Minibinder mutations against a Maritalea 2'-5' RNA ligase family protein

The starting design is a 66-residue, four-helix minibinder that lays its third helix against a 2'-5' RNA ligase family protein from Maritalea, with the other helices adding flanking contacts. Nothing here is measured: all structures and outcomes are computed predictions.

Target sequence: MGSAVSLVARNKSARAITHLWQEVSGFETSPSMPTLNYPPHFTFAMFEHVTGAQLKRQLNEVFKRTKPVRVTFDKIKFFDVEPMVVWAAPVQVPRLLALHHEIHGQVDAAKCRANYLPGKWHPHCTLATQIDPANREAVLRYINAEIGEFDVIFNSIEIIEFSPIEVIKQWRLDL

Starting binder sequence: MSKPKSRFELFMEALSKAKTPDEELEVMGYFMRRIKDASPRDRRDLIFFKANFGFSKEDAARLERQ

In silico complex, binder last:
């Protein structure tokens, strides 16, 4: 059993990312992010052996006071693993890093996946998880194209359990 | 006779045995390359986990040089 803490865009500004999902899915062996029925998001922590109820208790006071995060994107990047991952890179991360610090002040680091810990975490907004190797050259040309700047408002913070994926608690963040 | 483990349960068991980040990547890659063998529910869980696998600042810095 696993759990996660995610900052999620549940509003019309998310369409900038879901549009990219549709474009990039053409390079995948089959569409990935569009099939999730889950909006664009940043994950701040992943846990093994921590329940959603435990995370809810630990984080409720922080999340009741958390404000929405406006994130500007201007680049698409990739992680060169097999299968390749494609992701949207935020221009500025100080608000994301500040929230990450607050979350990790309340949770058990020993139970968190190592790449999510303070000092290691690198925020990314995933666009594709399973690029077809036959499309490597094409997707790299796509990524290197200029995309301009766009903003997405991340207005929900959520605790997810898996498996199966289930949102255990949602805080809708108001301006 | 016990119920067969789901593809996602098999993935999580294999992941728990990995001792290094490279071994974790190998496990993830194995299951993702065979994702069509998974049920629709297990595919959704695997994709979500992959999207949220996480990578280090070192991995991101390497990618920025490309």
């Amino acid at each position: 059993m696993g759990s996660a803490v995610s900052l999620v865009a549940r509003n019309k500004s998310a369409r900038a990312i879901t549009h990219l999902w549709q474009e990039v899915s053409g390079f995948e062996t089959s569409p990935s992010m569009p099939t999730l029925n889950y909006p664009p998001h940043f994950t701040f922590a992943m846990f093994e052996h921590v329940t959603g109820a435990q995370l809810k208790r630990q984080l409720n006071e922080v999340f009741k006071r958390t404000k929405p995060v406006r994130v500007t994107f201007d680049k698409i990047k990739f992680f060169d693993v097999e299968p390749m991952v494609v992701w949207a890179a935020p221009v500025q991360v100080p608000r994301l890093l500040a929230l990450h610090h607050e979350i990790h002040g309340q949770v058990d680091a020993a139970k968190c996946r190592a790449n999510y810990l303070p000092g290691k975490w690198h925020p990314h907004c995933t666009l594709a998880t399973q690029i077809d190797p036959a499309n490597r050259e094409a997707v790299l040309r796509y990524i290197n194209a200029e995309i301009g700047e766009f903003d997405v408002i991340f207005n929900s913070i959520e605790i997810i359990e898996f498996s199966p994926i289930e949102v255990i608690k949602q805080w809708r963040l108001d301006l | 006779m016990s119920k067969p483990k789901s593809r996602f349960e098999l993935f999580m068991e294999a992941l728990s045995k990995a001792k290094t980040p490279d071994e974790e990547l190998e496990v993830m890659g194995y299951f993702m390359r065979r994702i069509k063998d998974a049920s629709p529910r297990d595919r959704r869980d695997l994709i979500f986990f992959k999207a949220n696998f996480g990578f280090s600042k070192e991995d991101a810095a390497r990618l920025e040089r490309q």

On binder helix 3, F48 sits among target L36, Y38, I160, F162 and I165, while N52 hydrogen-bonds to target H41 and T43. Helix 2 pairs E24 with target R113 and rests L25 on target V81. Helix 4 runs along target K77 to D80. Each step mutates the reference, the best design so far, and is compared with it.

Step 1. L15->F with F53->Y comes out ahead in the prediction. On helix 1, L15 only grazes target E48 and R113, whereas F15 lies against R113, a plausible partner for an aromatic face. Loop residue 53 stays loosely associated with target R113 and Y116 and now brushes H124. F15 seems the likelier contributor, but neither mutation is isolated. Both enter the reference.

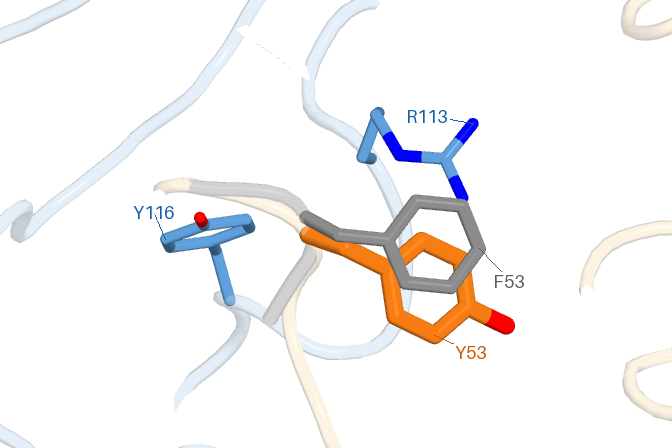
F53->Y beside target R113 and Y116, with the old side chain gray, the new one orange and target residues blue. In every panel, a dashed line is a polar contact in that particular model; the text counts only contacts that most of the models share.

Step 2. R65->V leaves the prediction about level and is not kept. In the binder's tail, R65 touches target F78 and forms a salt bridge with target D80. Valine holds neither contact, suggesting that both are dispensable.

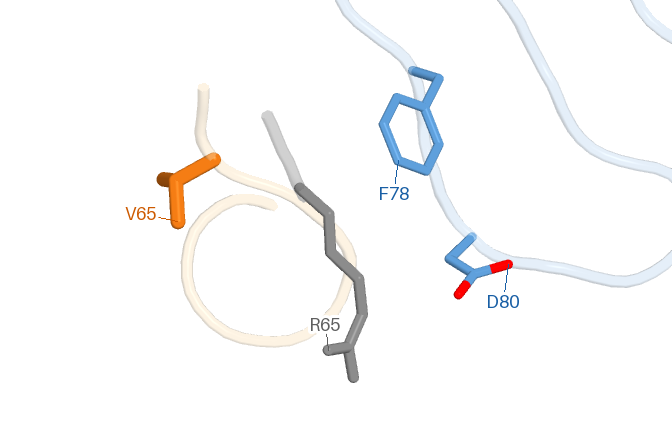
R65->V beside target F78 and D80.

Step 3. R41->I makes no clear difference in silico, so the reference stands. On helix 3, arginine leans on target P164, which the shorter isoleucine hardly reaches. That contact appears to contribute little.

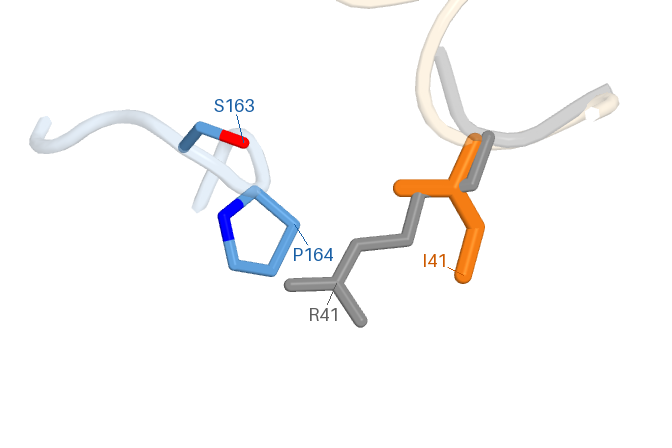
R41->I near target S163 and P164.

Step 4. P21->S is expected to enhance affinity and is carried forward. This helix 2 proline has no stable target contact, and serine only skims target N115. Elsewhere, binder E64 trades packing against target K77 for contact with F79 and a hydrogen bond to H122, keeping its salt bridge. Removing proline may let the binder settle differently, but the local contacts do not explain the gain.

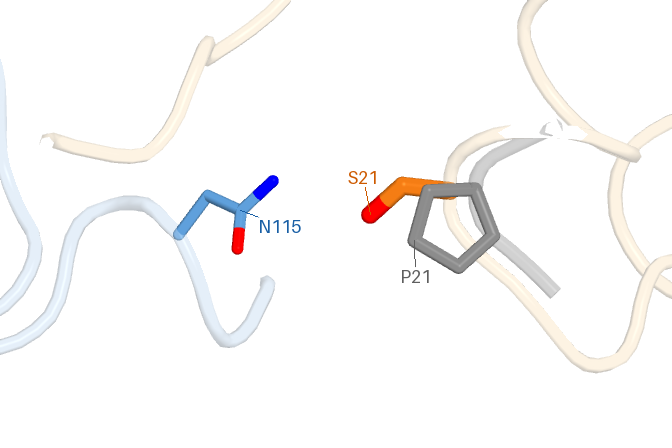
P21->S near target N115.

Step 5. R41->F with S56->D falls far behind in the prediction and is dropped. Binder R41 and S56 normally meet target P164 and N115, respectively, but the variant cannot be placed reliably, so its contacts offer no explanation. Position 41 tolerates isoleucine, which casts some suspicion on the new charge at 56, though the bulky phenylalanine could also be responsible.

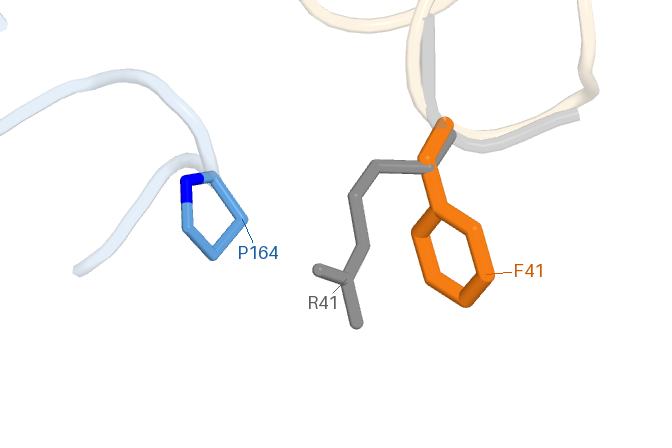
R41->F near target P164, with the variant laid onto the earlier design's pose.

Step 6. R65->G is about even by the score and is not adopted. In the current reference, R65 only brushes target F78 and D80. Glycine makes a backbone hydrogen bond with F78, while binder L63 loses target F79. Again the tail's arginine looks optional.

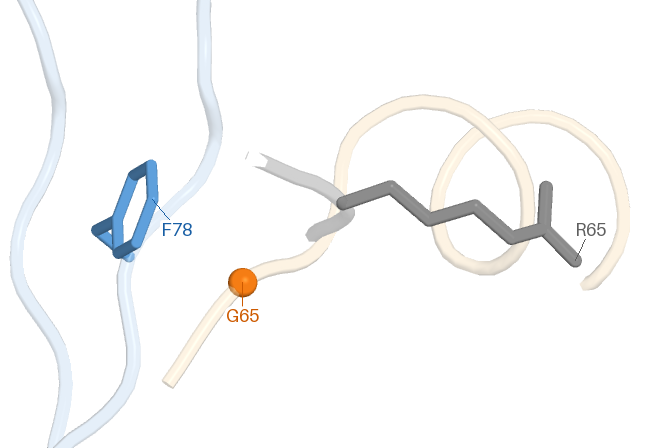
R65->G beside target F78, with the old binder laid onto the new pose.

Step 7. With L63->N and E64->I, the modelled interface deteriorates, and both are discarded. On helix 4, N63 stays against target F79 but lacks leucine's contact with V81 and backbone bond to D80. I64 merely rests on target K77, giving up the salt bridge, the bond to target H122 and contact with target F79 and W87. Lost nonpolar packing and lost polar pairing are both plausible causes.

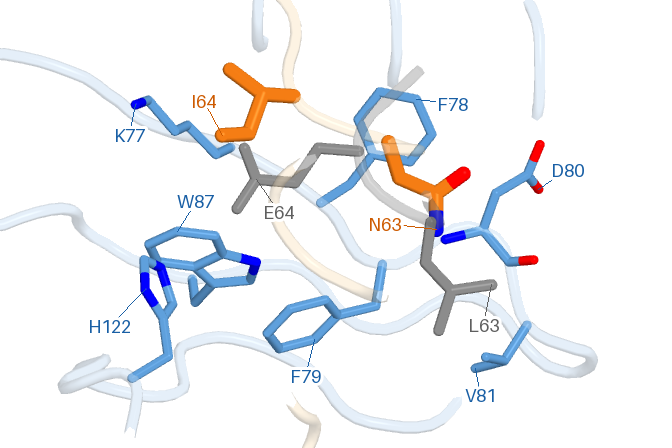
L63->N and E64->I among target K77, F79, D80, V81, W87 and H122.

Step 8. I47->L is expected to leave affinity much the same and is not kept. The helix 3 side chain retains target S32 and exchanges target L36 for Q130. This site seems to accept either branching pattern.

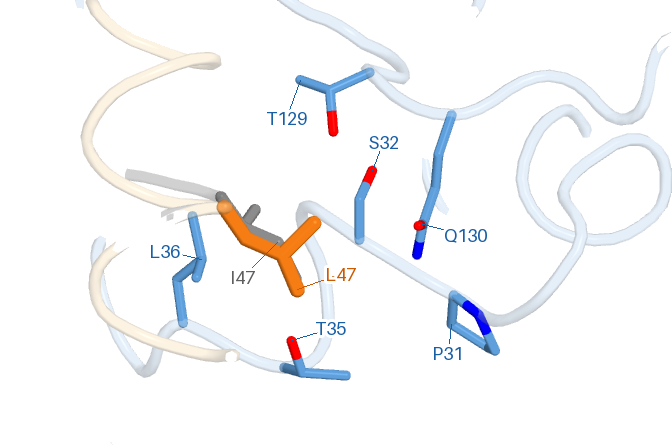
I47->L near target S32, L36 and Q130.

Step 9. E24->R with E64->Q underperforms in silico and is dropped. Reversing the charge at 24 removes the salt bridge to target R113 and leaves no lasting contact. Q64 preserves glutamate's packing and its hydrogen bond to target H122, but cannot form the salt bridge with target K77. Lost charge pairing is a reasonable explanation, with each mutation's share unknown.

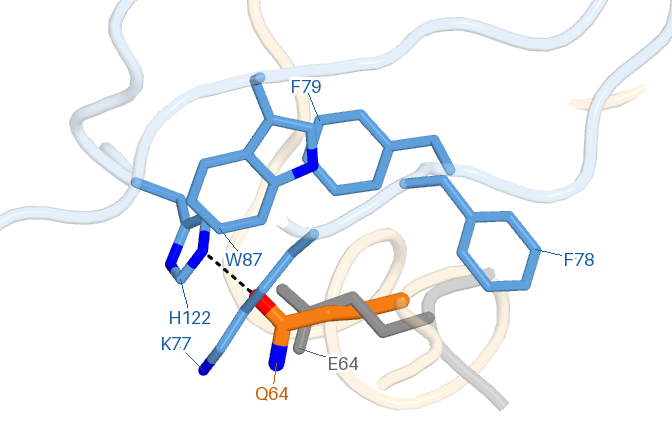
E64->Q among target K77, F79, W87 and H122.

Step 10. F55->I with S56->L is inferior by the score, so the reference holds. In the loop after helix 3, residue 55 leaves target F79 for W87 and H124 and gains a backbone bond to H122. L56 keeps target N115 and adds K120. However, binder G54 and L63 lose backbone bonds to target Y116 and D80, respectively, so the rearrangement may cost more than it gains.

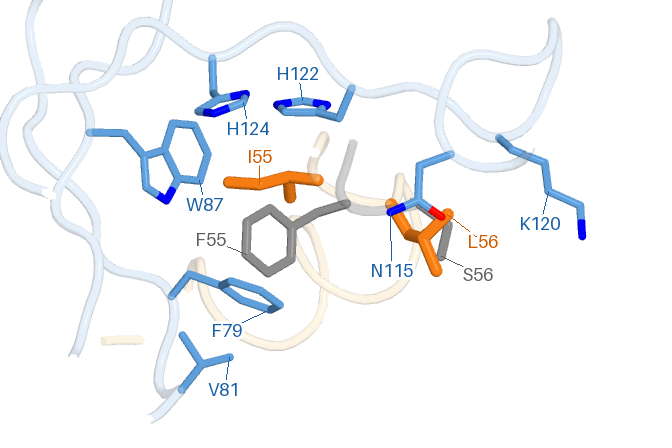
F55->I and S56->L among target F79, W87, N115, K120, H122 and H124.

Step 11. I47->N with F55->I is expected to reduce affinity sharply, and neither is kept. N47 gives up target L36 for hydrogen bonds to T129 and Q130. I55 still meets target F79, but binder F8, S56 and E64 lose contacts. Polar bonds may be a poor exchange for nonpolar packing here. F55->I also features in step 10, though never alone.

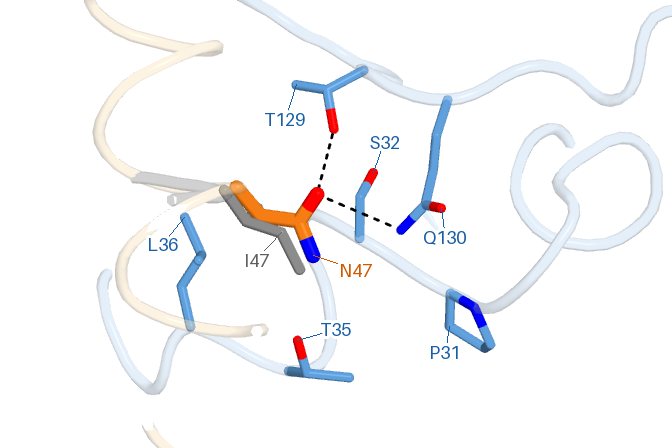
I47->N near target S32, L36, T129 and Q130.

Step 12. E64->P comes out behind in the prediction and is discarded. Proline touches target F78 in place of glutamate's partners K77, F79, W87 and H122. Binder N52 and K57 also lose hydrogen bonds to target H41 and K120, respectively. Lacking a backbone NH, proline may distort helix 4 as well as removing the charge.

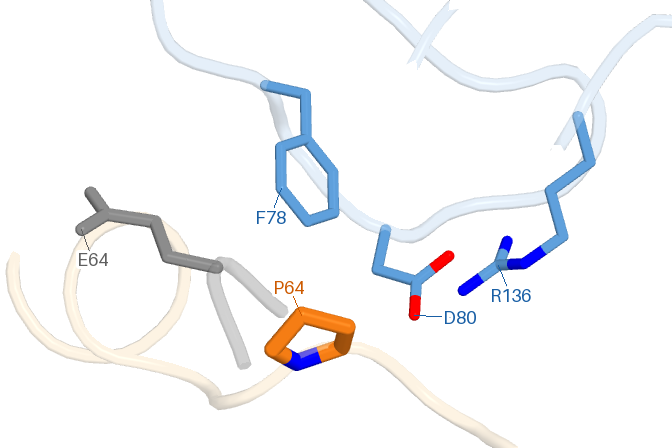
E64->P near target F78, D80 and R136, with the old binder laid onto the new pose.

Step 13. I47->W with E64->S roughly ties in silico, leaving the reference unchanged. W47 keeps target S32 and L36, adds T35 and hydrogen-bonds to Q130. S64 abandons glutamate's network and only grazes target F78. The broad indole may offset a loss at 64, or both mutations may matter little.

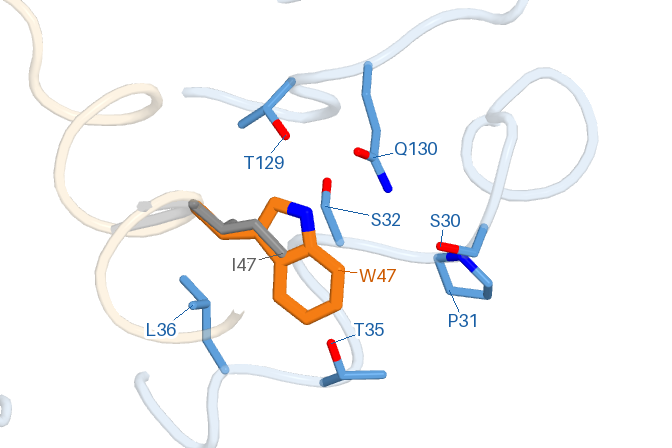
I47->W near target S32, T35, L36 and Q130.

Step 14. Under L25->E and R33->S, the modelled interface deteriorates severely, and the pair is dropped. E25 hardly reaches target V81, where leucine sits snugly, and S33 loses a faint contact with target E82. Binder K50 and L63 also lose bonds to the target backbone. Placing a carboxylate beside nonpolar V81 seems the likelier cause, although it is not isolated.

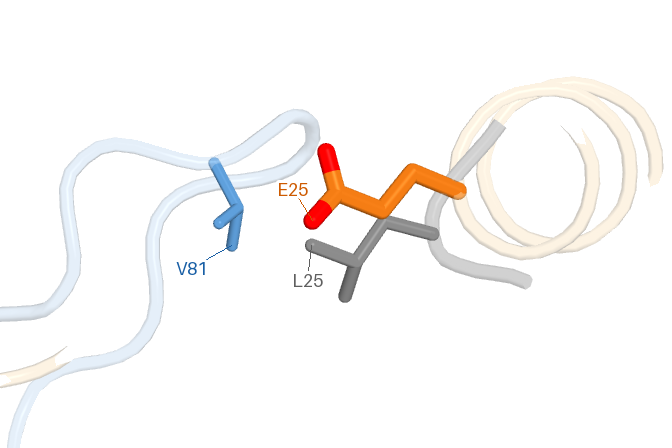
L25->E beside target V81.

Step 15. K50->Q with N52->H leaves predicted affinity about unchanged and is not adopted. Q50 still hydrogen-bonds to target T129 but loses the backbone of target P83. H52 keeps the bond to target T43, swaps that to H41 for one to S6, and reaches Y38 and F162. Helix 2 meanwhile loses target V81 and Q130, so gains and losses may cancel.

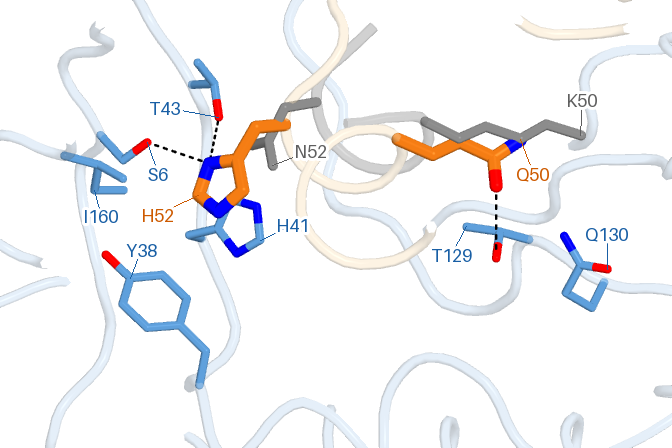
N52->H and K50->Q among target S6, Y38, H41, T43 and T129.

Step 16. N52->S with F55->Y outperforms the reference in silico, and both are carried forward. The smaller S52 keeps the hydrogen bonds to target H41, T43 and Y116 while releasing M46. Y55 retains target F79, adds H124 and makes a backbone bond to H122. Binder D45 also gains a bond to the backbone of target I165. The pair may seat the loop better while preserving its polar anchoring, but the credit cannot be divided.

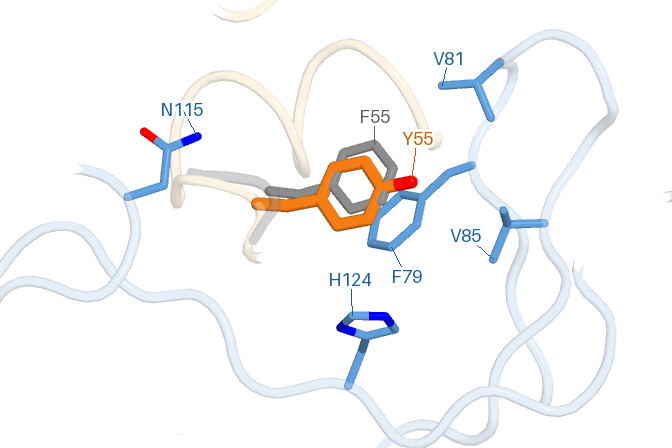
F55->Y among target F79, V81, V85, N115 and H124.

Step 17. S16->Y with K57->Y is on a par by the score and is not kept. Y16 replaces a hydrogen bond to target E48 with packing against E48 and R113. Y57 keeps its backbone bond to target K120 and adds W121 and H122, while binder S52 loses its bond to target H41. The extra aromatic contact brings no evident net benefit.

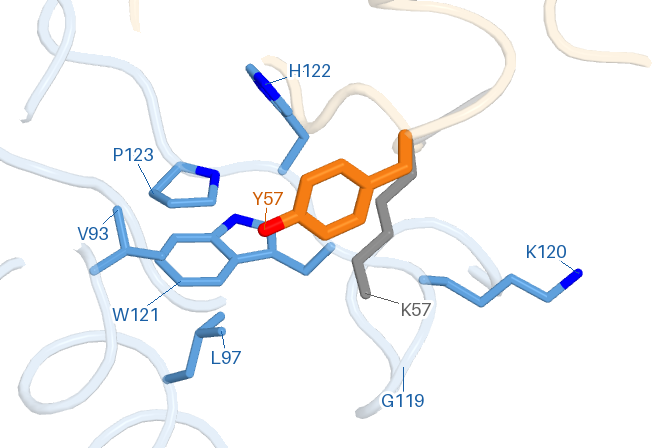
K57->Y near target K120, W121 and H122.

Step 18. F48->T comes out about level in the prediction, and the reference stands. Threonine retains only target I165 from the patch that phenylalanine covers, losing L36, Y38, I160 and F162. Binder R44 picks up target L36 and Q66 bonds to target N144, but the contacts do not really explain why so much lost packing is tolerated.

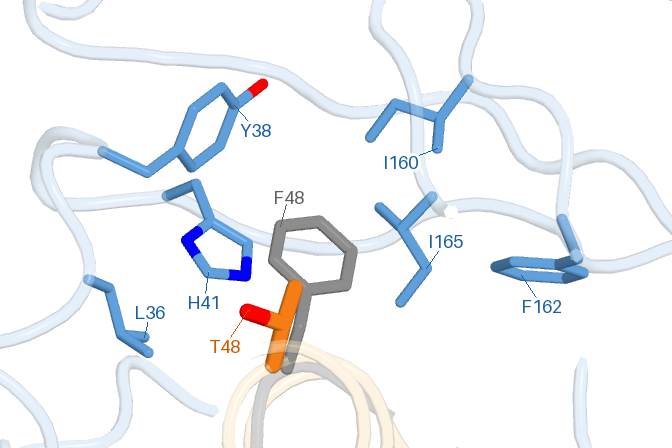
F48->T among target L36, Y38, I160, F162 and I165.

The best design is the step 16 reference, carrying L15->F, P21->S, N52->S, F53->Y and F55->Y. It comes out far ahead of the start in the prediction, with a confidently modelled interface.

Final binder sequence: MSKPKSRFELFMEAFSKAKTSDEELEVMGYFMRRIKDASPRDRRDLIFFKASYGYSKEDAARLERQ

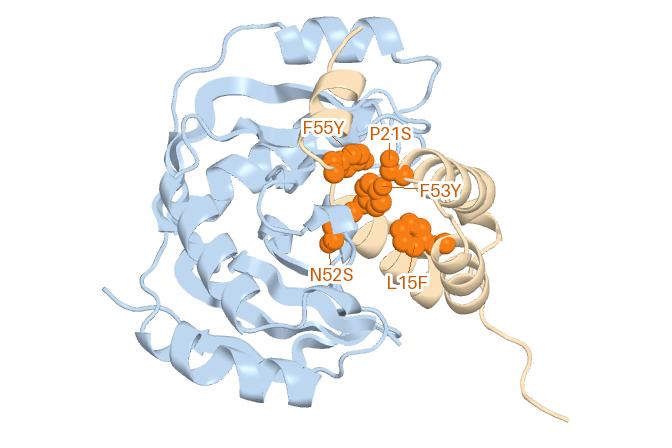
The final complex, with the target pale blue, the binder pale orange and side chains that differ from the start as orange spheres.

The predictions favor a binder centered on helix 3 and the following loop. A hydrogen-bonding residue at 52 faces target H41 and T43, and an aromatic at 55 meets target F79 and H124, with serine and tyrosine the best pair tried. Binder D45, F49 and A51 supply further contacts but are untested. On the flanks, the favored design has aromatic F15 and acidic E24 at target R113, nonpolar L25 and L63 at target V81, acidic E64 at target K77, and serine rather than proline at 21. Most of these preferences rest on paired mutations.

Binder position 65 is permissive, 41 accepts isoleucine, 47 accepts other hydrophobic residues, and even the well-packed 48 tolerates threonine. The predictions disfavor proline at 64 and the combinations that put a charge at 25 or 56, asparagine at 47 or 63, or isoleucine at 55, or that remove the acids facing target R113 and K77.